A protein surface that combines an exposed strand edge, hydrophobic side chains and several arginines poses a mixed chemical problem: a binder meets backbone hydrogen-bonding groups, greasy patches and positive charge all at once. Here that surface belongs to a thioesterase family protein from Pseudonocardia sp. ICBG601, and the binder is a 93-residue minibinder. All structures and outcomes below are computed predictions, not assay results.

Target sequence: MSLFYVVPDDQLVPDLHPHLGAFRRGEHVFATGYLIGLLEAPCLTYLWRRARAGQTPVGTRVEVAHRAPAIPGDRLHVTARRTSTTGNRSVFAVTAVDQHGVLVADGHVTARLVDTAAFRARLRQRAIGRAA

Starting binder: QLKLYYEINADDSGLSLKEFVLEMFKTTGKSDKAEELAEAFLEELEKKGIKEFDPDAFMDAFVEFAQKNKMKAYAAYDSDDGYFLFYAELPKN

Backbone model:
């Protein structure tokens, strides 16, 4: 899956966790945390389009090298290629390249198609256990 | 704020490039702004020599156009089944 995205001005390092000093003091470049979400986006879109009724894709692992900075207005070409499918688990090779051909990021995303009702039941049980 | 979301089988739409772009900018109500943006985007495609739906060239042109017109937008293409997807937030009038 191929996806084109323009880096917005509100997803920079200081925006990631504005209450945490480590990020507030950061450079005004596209945050690695937002980049991770962007790399997941084509993977989850691919899986959502193939999900049956009552299935939900969930990300389980991201391995990423953030190789170059990006700034607001940069155009990112994100590519996700499924390299493995085993049962309900998919692994995607992912890249992000800017409008100048610079490799901004590469890595892998693992996601699973899960039963929505079963997943929600587990979340509800977890919440009951904490309240107890 | 007016938001557009669309997905279509781009490999088997039966649409000309002009019809494809006009479908992308269709709204549930009439919008002179959306029609103006659609025509402006068609002019950009012509300037770039994009005469048919070439996924990467088209999508890069679209997001660049959106940026110039202060639209938050993305575009995606699924090469396994030929589906094009996009999102855009039109500028306020």
């Amino acid at each position: 899956m191929s996806l084109f995205y323009v880096v917005p001005d509100d997803q920079l390092v200081p925006d990631l966790h504005p209450h945490l000093g480590a990020f507030r003091r950061g450079e005004h470049v596209f945050a690695t945390g937002y980049l991770i979400g962007l790399l997941e986006a084509p993977c989850l879109t691919y899986l959502w389009r193939r999900a049956r009724a009552g299935q939900t894709p969930v990300g389980t692992r991201v391995e990423v090298a953030h190789r170059a900075p990006a700034i607001p207005g940069d155009r990112l070409h994100v590519t996700a290629r499924r390299t493995s499918t085993t049962g309900n688990r998919s692994v995607f090779a992912v890249t992000a390249v800017d409008q100048h051909g610079v490799l901004v990021a590469d890595g892998h995303v693992t996601a699973r198609l899960v039963d929505t009702a079963a997943f929600r039941a587990r979340l509800r049980q977890r919440a009951i256990g904490r309240a107890a | 704020q007016l938001k557009l979301y669309y997905e279509i089988n781009a490999d088997d739409s039966g649409l000309s490039l002009k019809e494809f772009v006009l479908e992308m900018f269709k709204t549930t109500g009439k919008s002179d702004k959306a029609e103006e943006l659609a025509e402006a985007f068609l002019e950009e495609l012509e300037k770039k020599g994009i005469k048919e739906f070439d996924p990467d060239a088209f999508m890069d042109a679209f997001v660049e156009f959106a940026q110039k017109n202060k639209m938050k937008a993305y575009a995606a293409y699924d090469s396994d089944d030929g589906y094009f997807l996009f999102y855009a937030e039109l500028p306020k009038n």

In the starting model, binder strand 2 pairs with the target's N-terminal strand. Binder helix 3 lies over target Phe4, Val6 and Arg75, while a cluster of binder aspartates faces target Tyr46, Arg49 and Arg50. Each mutant is compared with the parent sequence, meaning the best design so far.

## Mutant 1

Q: What happens to binding with V63D and D78V?

A: It is predicted to fall sharply. In the parent, Val63 on helix 3 touches target Phe4, Val6 and Arg75, and Asp78 on strand 2 forms salt bridges with target Arg49 and Arg50. The mutant has no reliable pose. Burying a charge, losing those bridges, or both could be responsible.

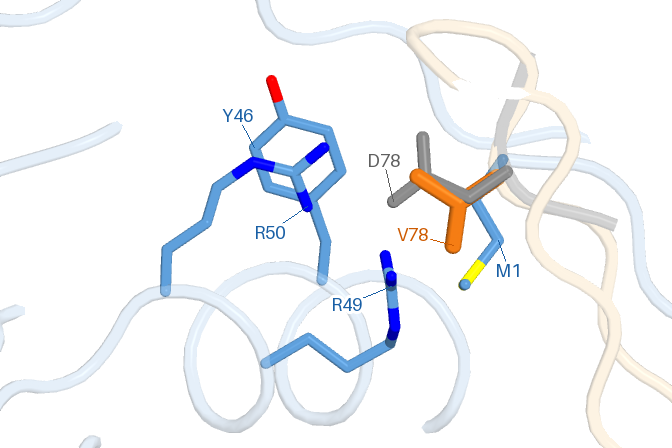
D78V laid onto the parent's pose, with the old side chain gray, the new one orange, and target Met1, Tyr46, Arg49 and Arg50 blue. The close-ups each come from a single predicted structure, whose polar contacts are dashed; only those that persist from model to model count as bonds in the text.

## Mutant 2

Q: My colleague thinks V63L with Y74R weakens binding. Is that true?

A: Yes, predicted binding is far weaker, and no convincing complex emerges. Leucine may fit Val63's spot poorly. Arg74 also adds charge to strand 2, where tyrosine only grazes target Phe4 and Tyr5.

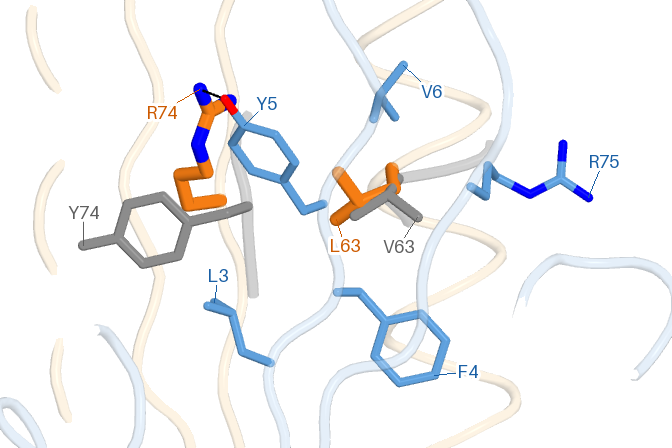
V63L and Y74R with target Leu3, Phe4, Tyr5, Val6 and Arg75.

## Mutant 3

Q: I can only afford mutants that improve binding. Does D56K with V63W qualify?

A: It doesn't; modelled binding drops steeply, leaving the pose uncertain. The parent's Asp56, on helix 3, hydrogen-bonds to target Ser2 and touches Phe4. Lysine reverses its charge, while tryptophan may be too bulky to replace Val63.

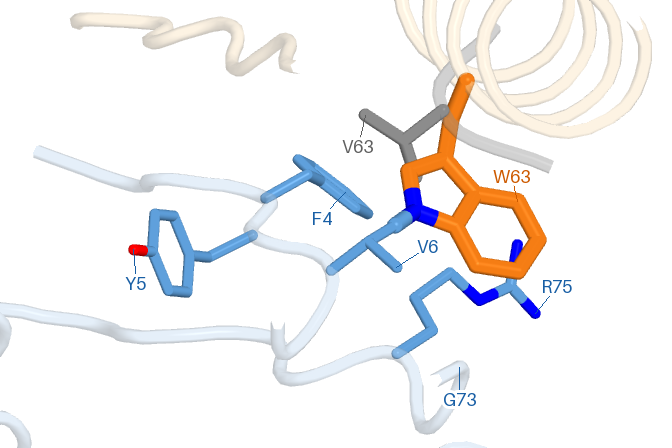
V63W with target Phe4, Tyr5, Val6, Gly73 and Arg75.

## Mutant 4

Q: How does binding respond to A76E and D81I?

A: It is expected to fall a long way. On strand 2, Glu76 keeps alanine's contact with target Leu3, reaches Met1 and hydrogen-bonds to Thr45. In the binder's loop, Ile81 gives up salt bridges to target Arg49 and Arg50. The new contacts may not repay that loss and the cost of partly burying glutamate.

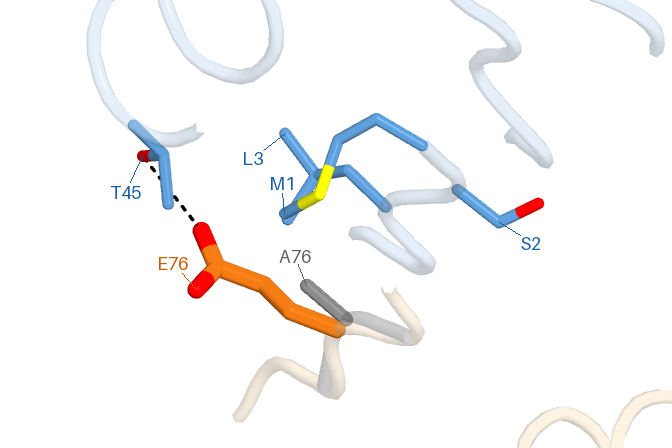
A76E with target Met1, Ser2, Leu3 and Thr45.

## Mutant 5

Q: Does V63E with D81E bind more poorly, as my colleague suspects?

A: Yes, far more poorly in the prediction, with no dependable pose. Glu81 preserves the loop's charge, whereas Glu63 brings charge to a hydrophobic contact. The latter seems the likelier culprit, though neither is tested alone.

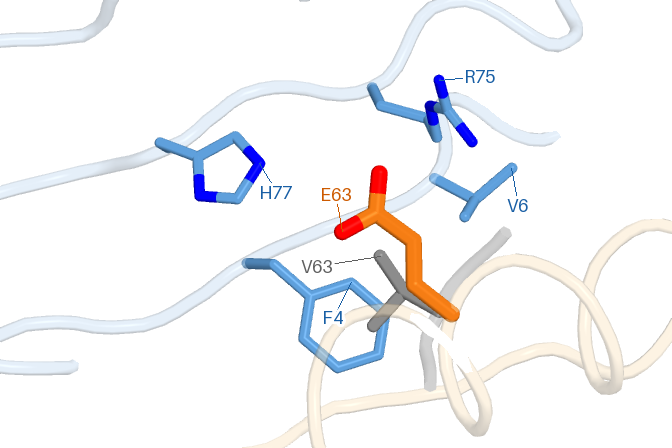
V63E with target Phe4, Val6, Arg75 and His77.

## Mutant 6

Q: Is M59R with D78Q worth a place in my budget?

A: No, computed binding is much weaker, and the binder cannot be placed reliably. On helix 3, arginine replaces a methionine resting against target Phe4. Gln78 lacks the charge that pairs with target Arg49 and Arg50. Either change could be costly.

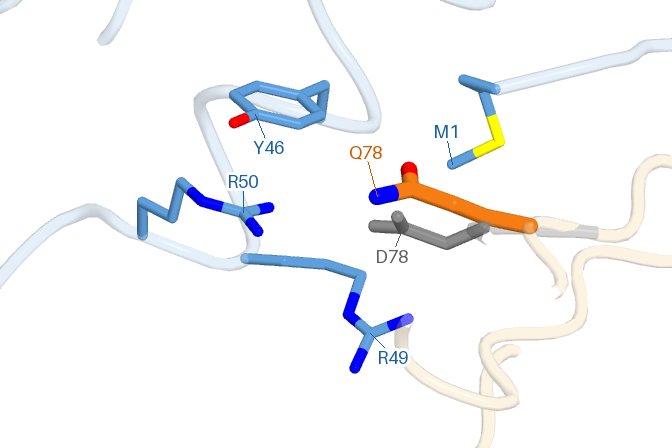
D78Q with target Met1, Tyr46, Arg49 and Arg50.

## Mutant 7

Q: What do D78E and D81N do to binding?

A: They are predicted to lower it. Glu78 keeps the salt bridges to target Arg49 and Arg50 but no longer nestles against Arg49, and neutral Asn81 loses its bridges. Both fit and charge may matter here.

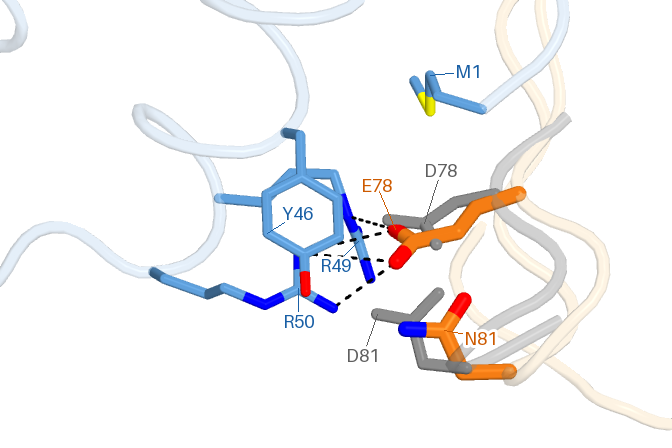
D78E and D81N with target Met1, Tyr46, Arg49 and Arg50.

## Mutant 8

Q: My colleague expects weaker binding from D56V with Q67S. Do you agree?

A: No, predicted binding is comparable, and the parent sequence stays. Val56 loses the hydrogen bond to target Ser2 and most contact with Phe4. On helix 3, Ser67 still touches target Val6 and bonds to Gly73's backbone. A new backbone bond from binder Ala73 to target Val6 may compensate for the losses.

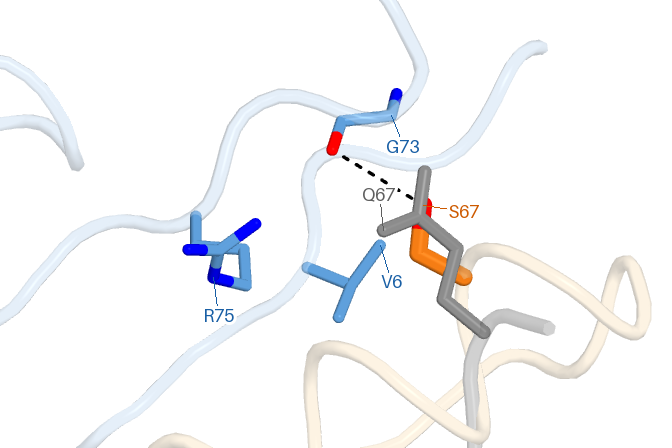
Q67S with target Val6, Gly73 and Arg75.

## Mutant 9

Q: Does Q67E with D80E qualify as an improvement?

A: It doesn't; modelled binding is flat. In the loop, Glu80 keeps the hydrogen bond to target Tyr46 and adds a salt bridge to Arg50. Glu67 cannot donate glutamine's hydrogen bond to target Gly73, so gains and losses may cancel.

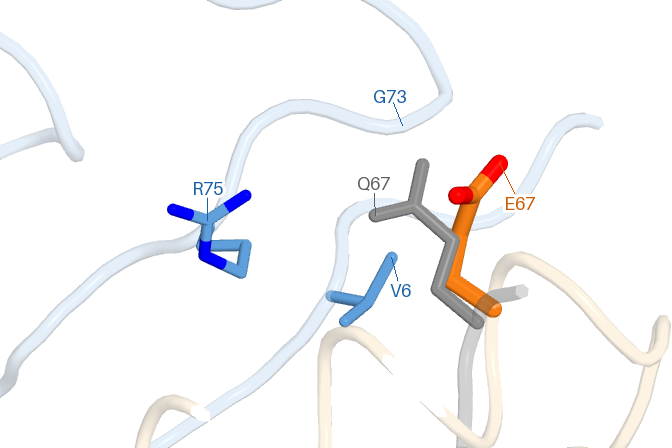
Q67E with target Val6, Gly73 and Arg75.

## Mutant 10

Q: Which way does binding move with D56L and L85T?

A: Down, according to the prediction. Leu56 still touches target Phe4 but cannot hydrogen-bond to Ser2. On strand 3, the shorter Thr85 loses leucine's contact with target Arg49. Binder Asp78 also loses its bridge to that arginine, suggesting a looser hold there.

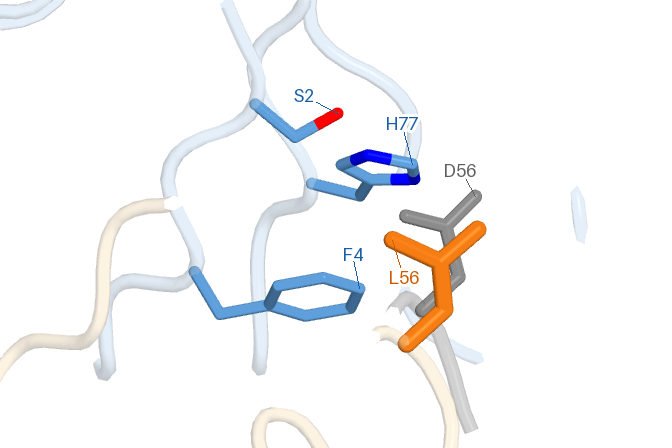
D56L with target Ser2, Phe4 and His77.

## Mutant 11

Q: Is Q67E with A76M a poorer binder, as my colleague believes?

A: No, it is predicted to bind more strongly, and it becomes the parent sequence. Where Ala76 touches only target Leu3, Met76 also reaches Met1 and Thr45, plausibly filling a largely nonpolar gap. Glu67 again loses the bond to target Gly73. Q67E also appears in the neutral mutant 9, which points toward methionine without isolating it.

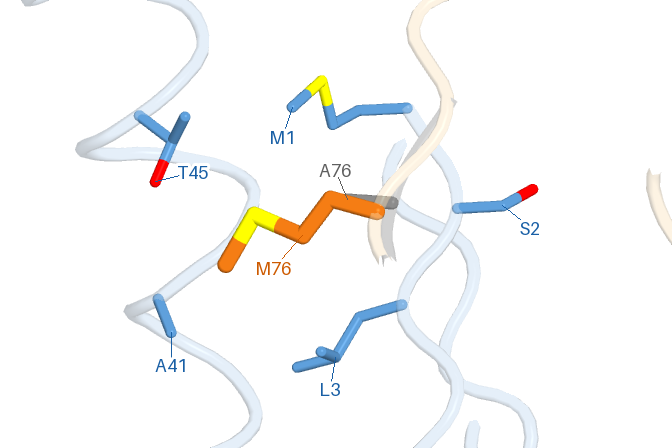
A76M with target Met1, Ser2, Leu3, Ala41 and Thr45.

## Mutant 12

Q: Should my budget cover A75N with D78E?

A: No, expected binding falls heavily, with no trustworthy pose. The parent's Ala75, on strand 2, pairs backbone to backbone with target Phe4. A larger side chain may disturb that pairing, and the longer Glu78 may fit the target's arginines less well.

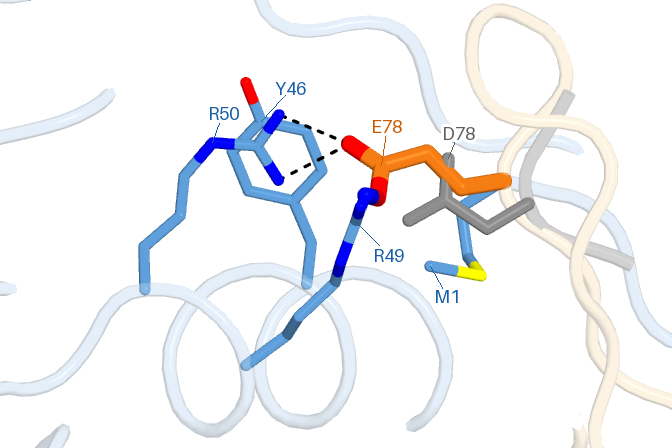
D78E with target Met1, Tyr46, Arg49 and Arg50.

## Mutant 13

Q: What happens to binding with E67K and K72L?

A: It is computed to go down. Lys67 keeps the contacts with target Val6 and Gly73 and adds a hydrogen bond to the latter's backbone. Leu72, in a binder loop, loses lysine's salt bridge to target Asp10. That loss, or positive charge near target Arg75, could explain the decline.

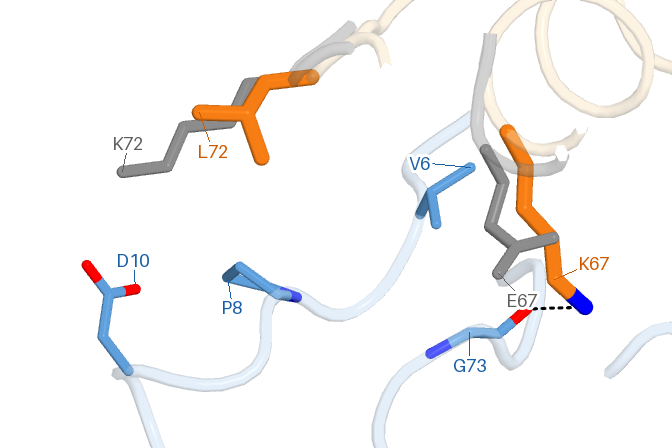
E67K and K72L with target Val6, Pro8, Asp10 and Gly73.

## Mutant 14

Q: My colleague says D56N with E64P weakens binding. Is that so?

A: Yes, the predicted loss is large. Asn56 only brushes target Phe4, which aspartate rests against, and Pro64 loses glutamate's salt bridge to target Arg75. Proline lacks a backbone NH, so it may also destabilize helix 3.

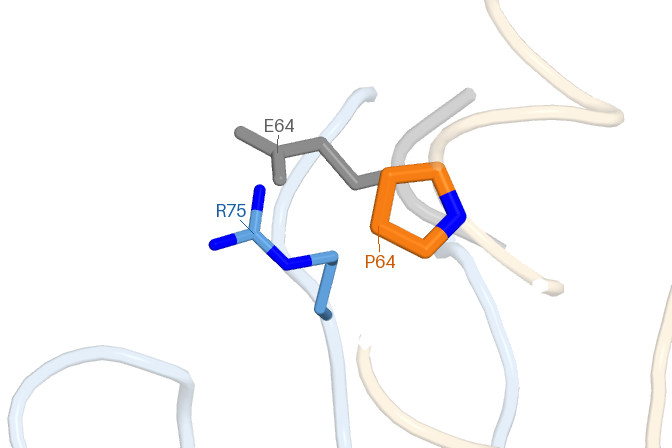
E64P with target Arg75.

## Mutant 15

Q: Does A75E with Y83N earn a share of the budget?

A: It doesn't; predicted binding plunges, and the pose is unresolved. Glu75 brings bulk and charge to the paired strand. On strand 3, Asn83 removes the ring that lies against target Arg49. Either could undermine the interface.

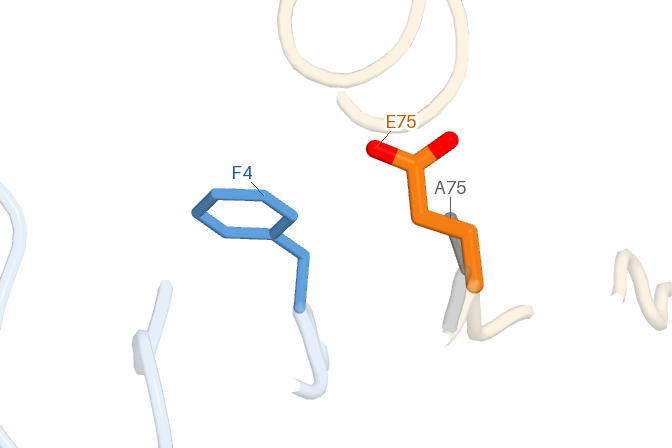
A75E with target Phe4.

## Mutant 16

Q: How do D60S and Y74W affect binding?

A: It is predicted to rise, and both substitutions join the parent sequence. On helix 3, Ser60 keeps contact with target Phe4 but loses the salt bridge to Arg75. Trp74 touches target Leu3 and Tyr5, as the parent's tyrosine now does. Its larger ring may cover them better, and binder Asp56 regains its bond to target Ser2, but the contacts don't settle the cause.

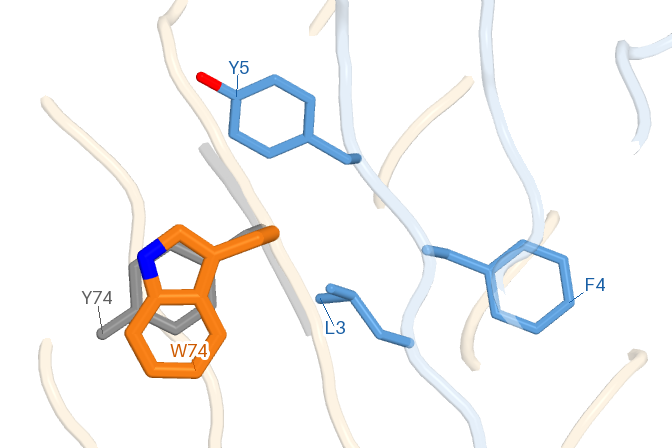
Y74W with target Leu3, Phe4 and Tyr5.

## Mutant 17

Q: Is my colleague right that V63A with D81L binds more poorly?

A: No, modelled binding is about the same, and the parent sequence stays. Ala63 loses contact with target Phe4 and Val6. Leu81 trades a salt bridge with target Arg49 for contact with Arg50. Binder Glu7 picks up a bridge to target Arg49, perhaps compensating.

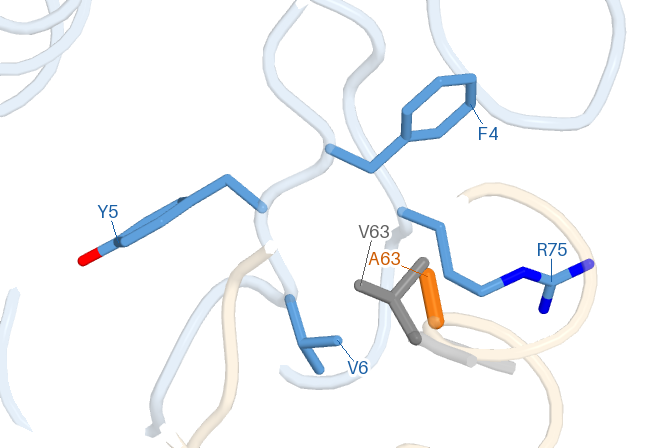
V63A with target Phe4, Tyr5, Val6 and Arg75.

## Mutant 18

Q: If I only pay for gains, does M59A with D81L qualify?

A: No, predicted binding goes down. Ala59 still touches target Phe4, and Leu81 makes the same trade as before, but binder Val63 loses contact with target Val6 and Arg75. Since mutant 17 tolerates D81L, the missing methionine bulk is the likelier cause.

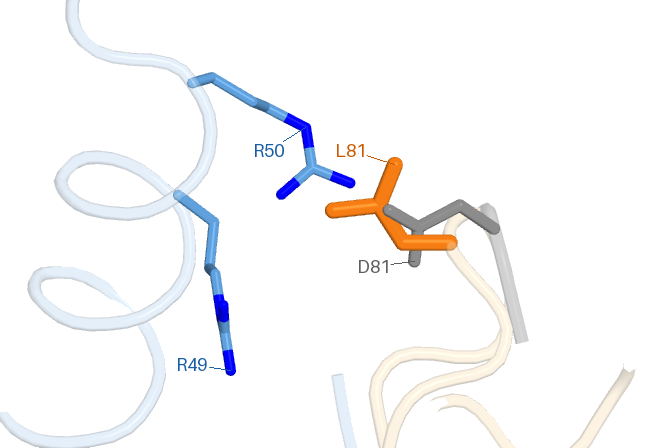
D81L with target Arg49 and Arg50.

## Mutant 19

Q: What becomes of binding with M76F and D78A?

A: It is expected to drop sharply. The parent's Met76 by now also reaches target Ala41 and Pro42, and Phe76 keeps all its partners except Ala41. Ala78 loses the bridges to target Arg49 and Arg50 and the contact with Tyr46. That looks like the greater loss, although phenylalanine may contribute.

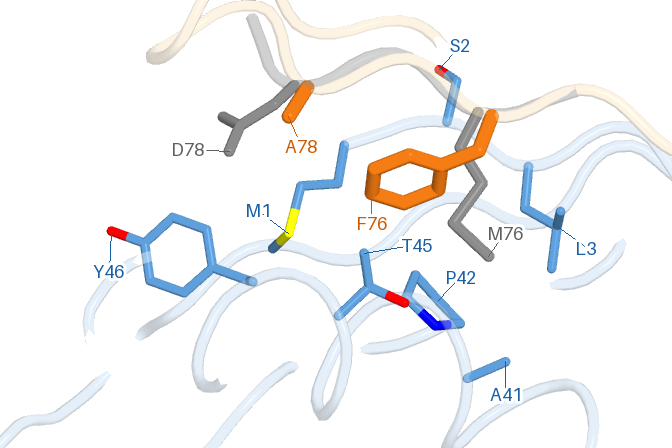
M76F and D78A with target Met1, Leu3, Ala41, Pro42, Thr45 and Tyr46.

## What this target wants

The best design is mutant 16, which carries D60S, Q67E, Y74W and A76M. It is predicted to bind far better than the start, with a confidently modelled interface.

Final binder: QLKLYYEINADDSGLSLKEFVLEMFKTTGKSDKAEELAEAFLEELEKKGIKEFDPDAFMSAFVEFAEKNKMKAWAMYDSDDGYFLFYAELPKN

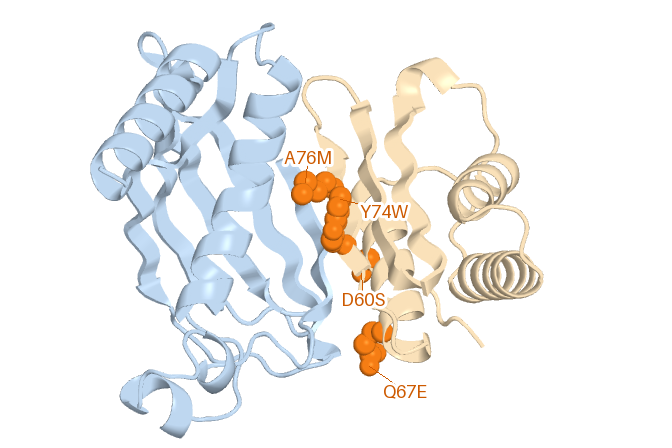
The final complex, with the target pale blue, the binder pale orange, and side chains that differ from the start as orange spheres.

The predictions favor a binder strand that pairs with the target's edge through the backbones of Ala73, Ala75 and Tyr77. Between them, large hydrophobic side chains, Trp74 and Met76, cover target Leu3 and its neighbors. Position 75 seems best kept small, and position 76 uncharged.

At target Arg49 and Arg50, they favor aspartate at binder position 78, with Tyr83 and Leu85 nearby. Every mutant replacing Asp78 fares worse, even with glutamate, whereas binder Asp81 can be replaced in at least one setting.

On helix 3, they favor Met59 against target Phe4, a small nonpolar residue at position 63, and Glu64 facing target Arg75, followed in the loop by Lys72 facing target Asp10. Binder positions 56, 60 and 67 allow some variation. Charge or bulk at 63 and proline within the helix look best avoided. Because every mutant carries paired substitutions, these preferences for single positions remain inferences.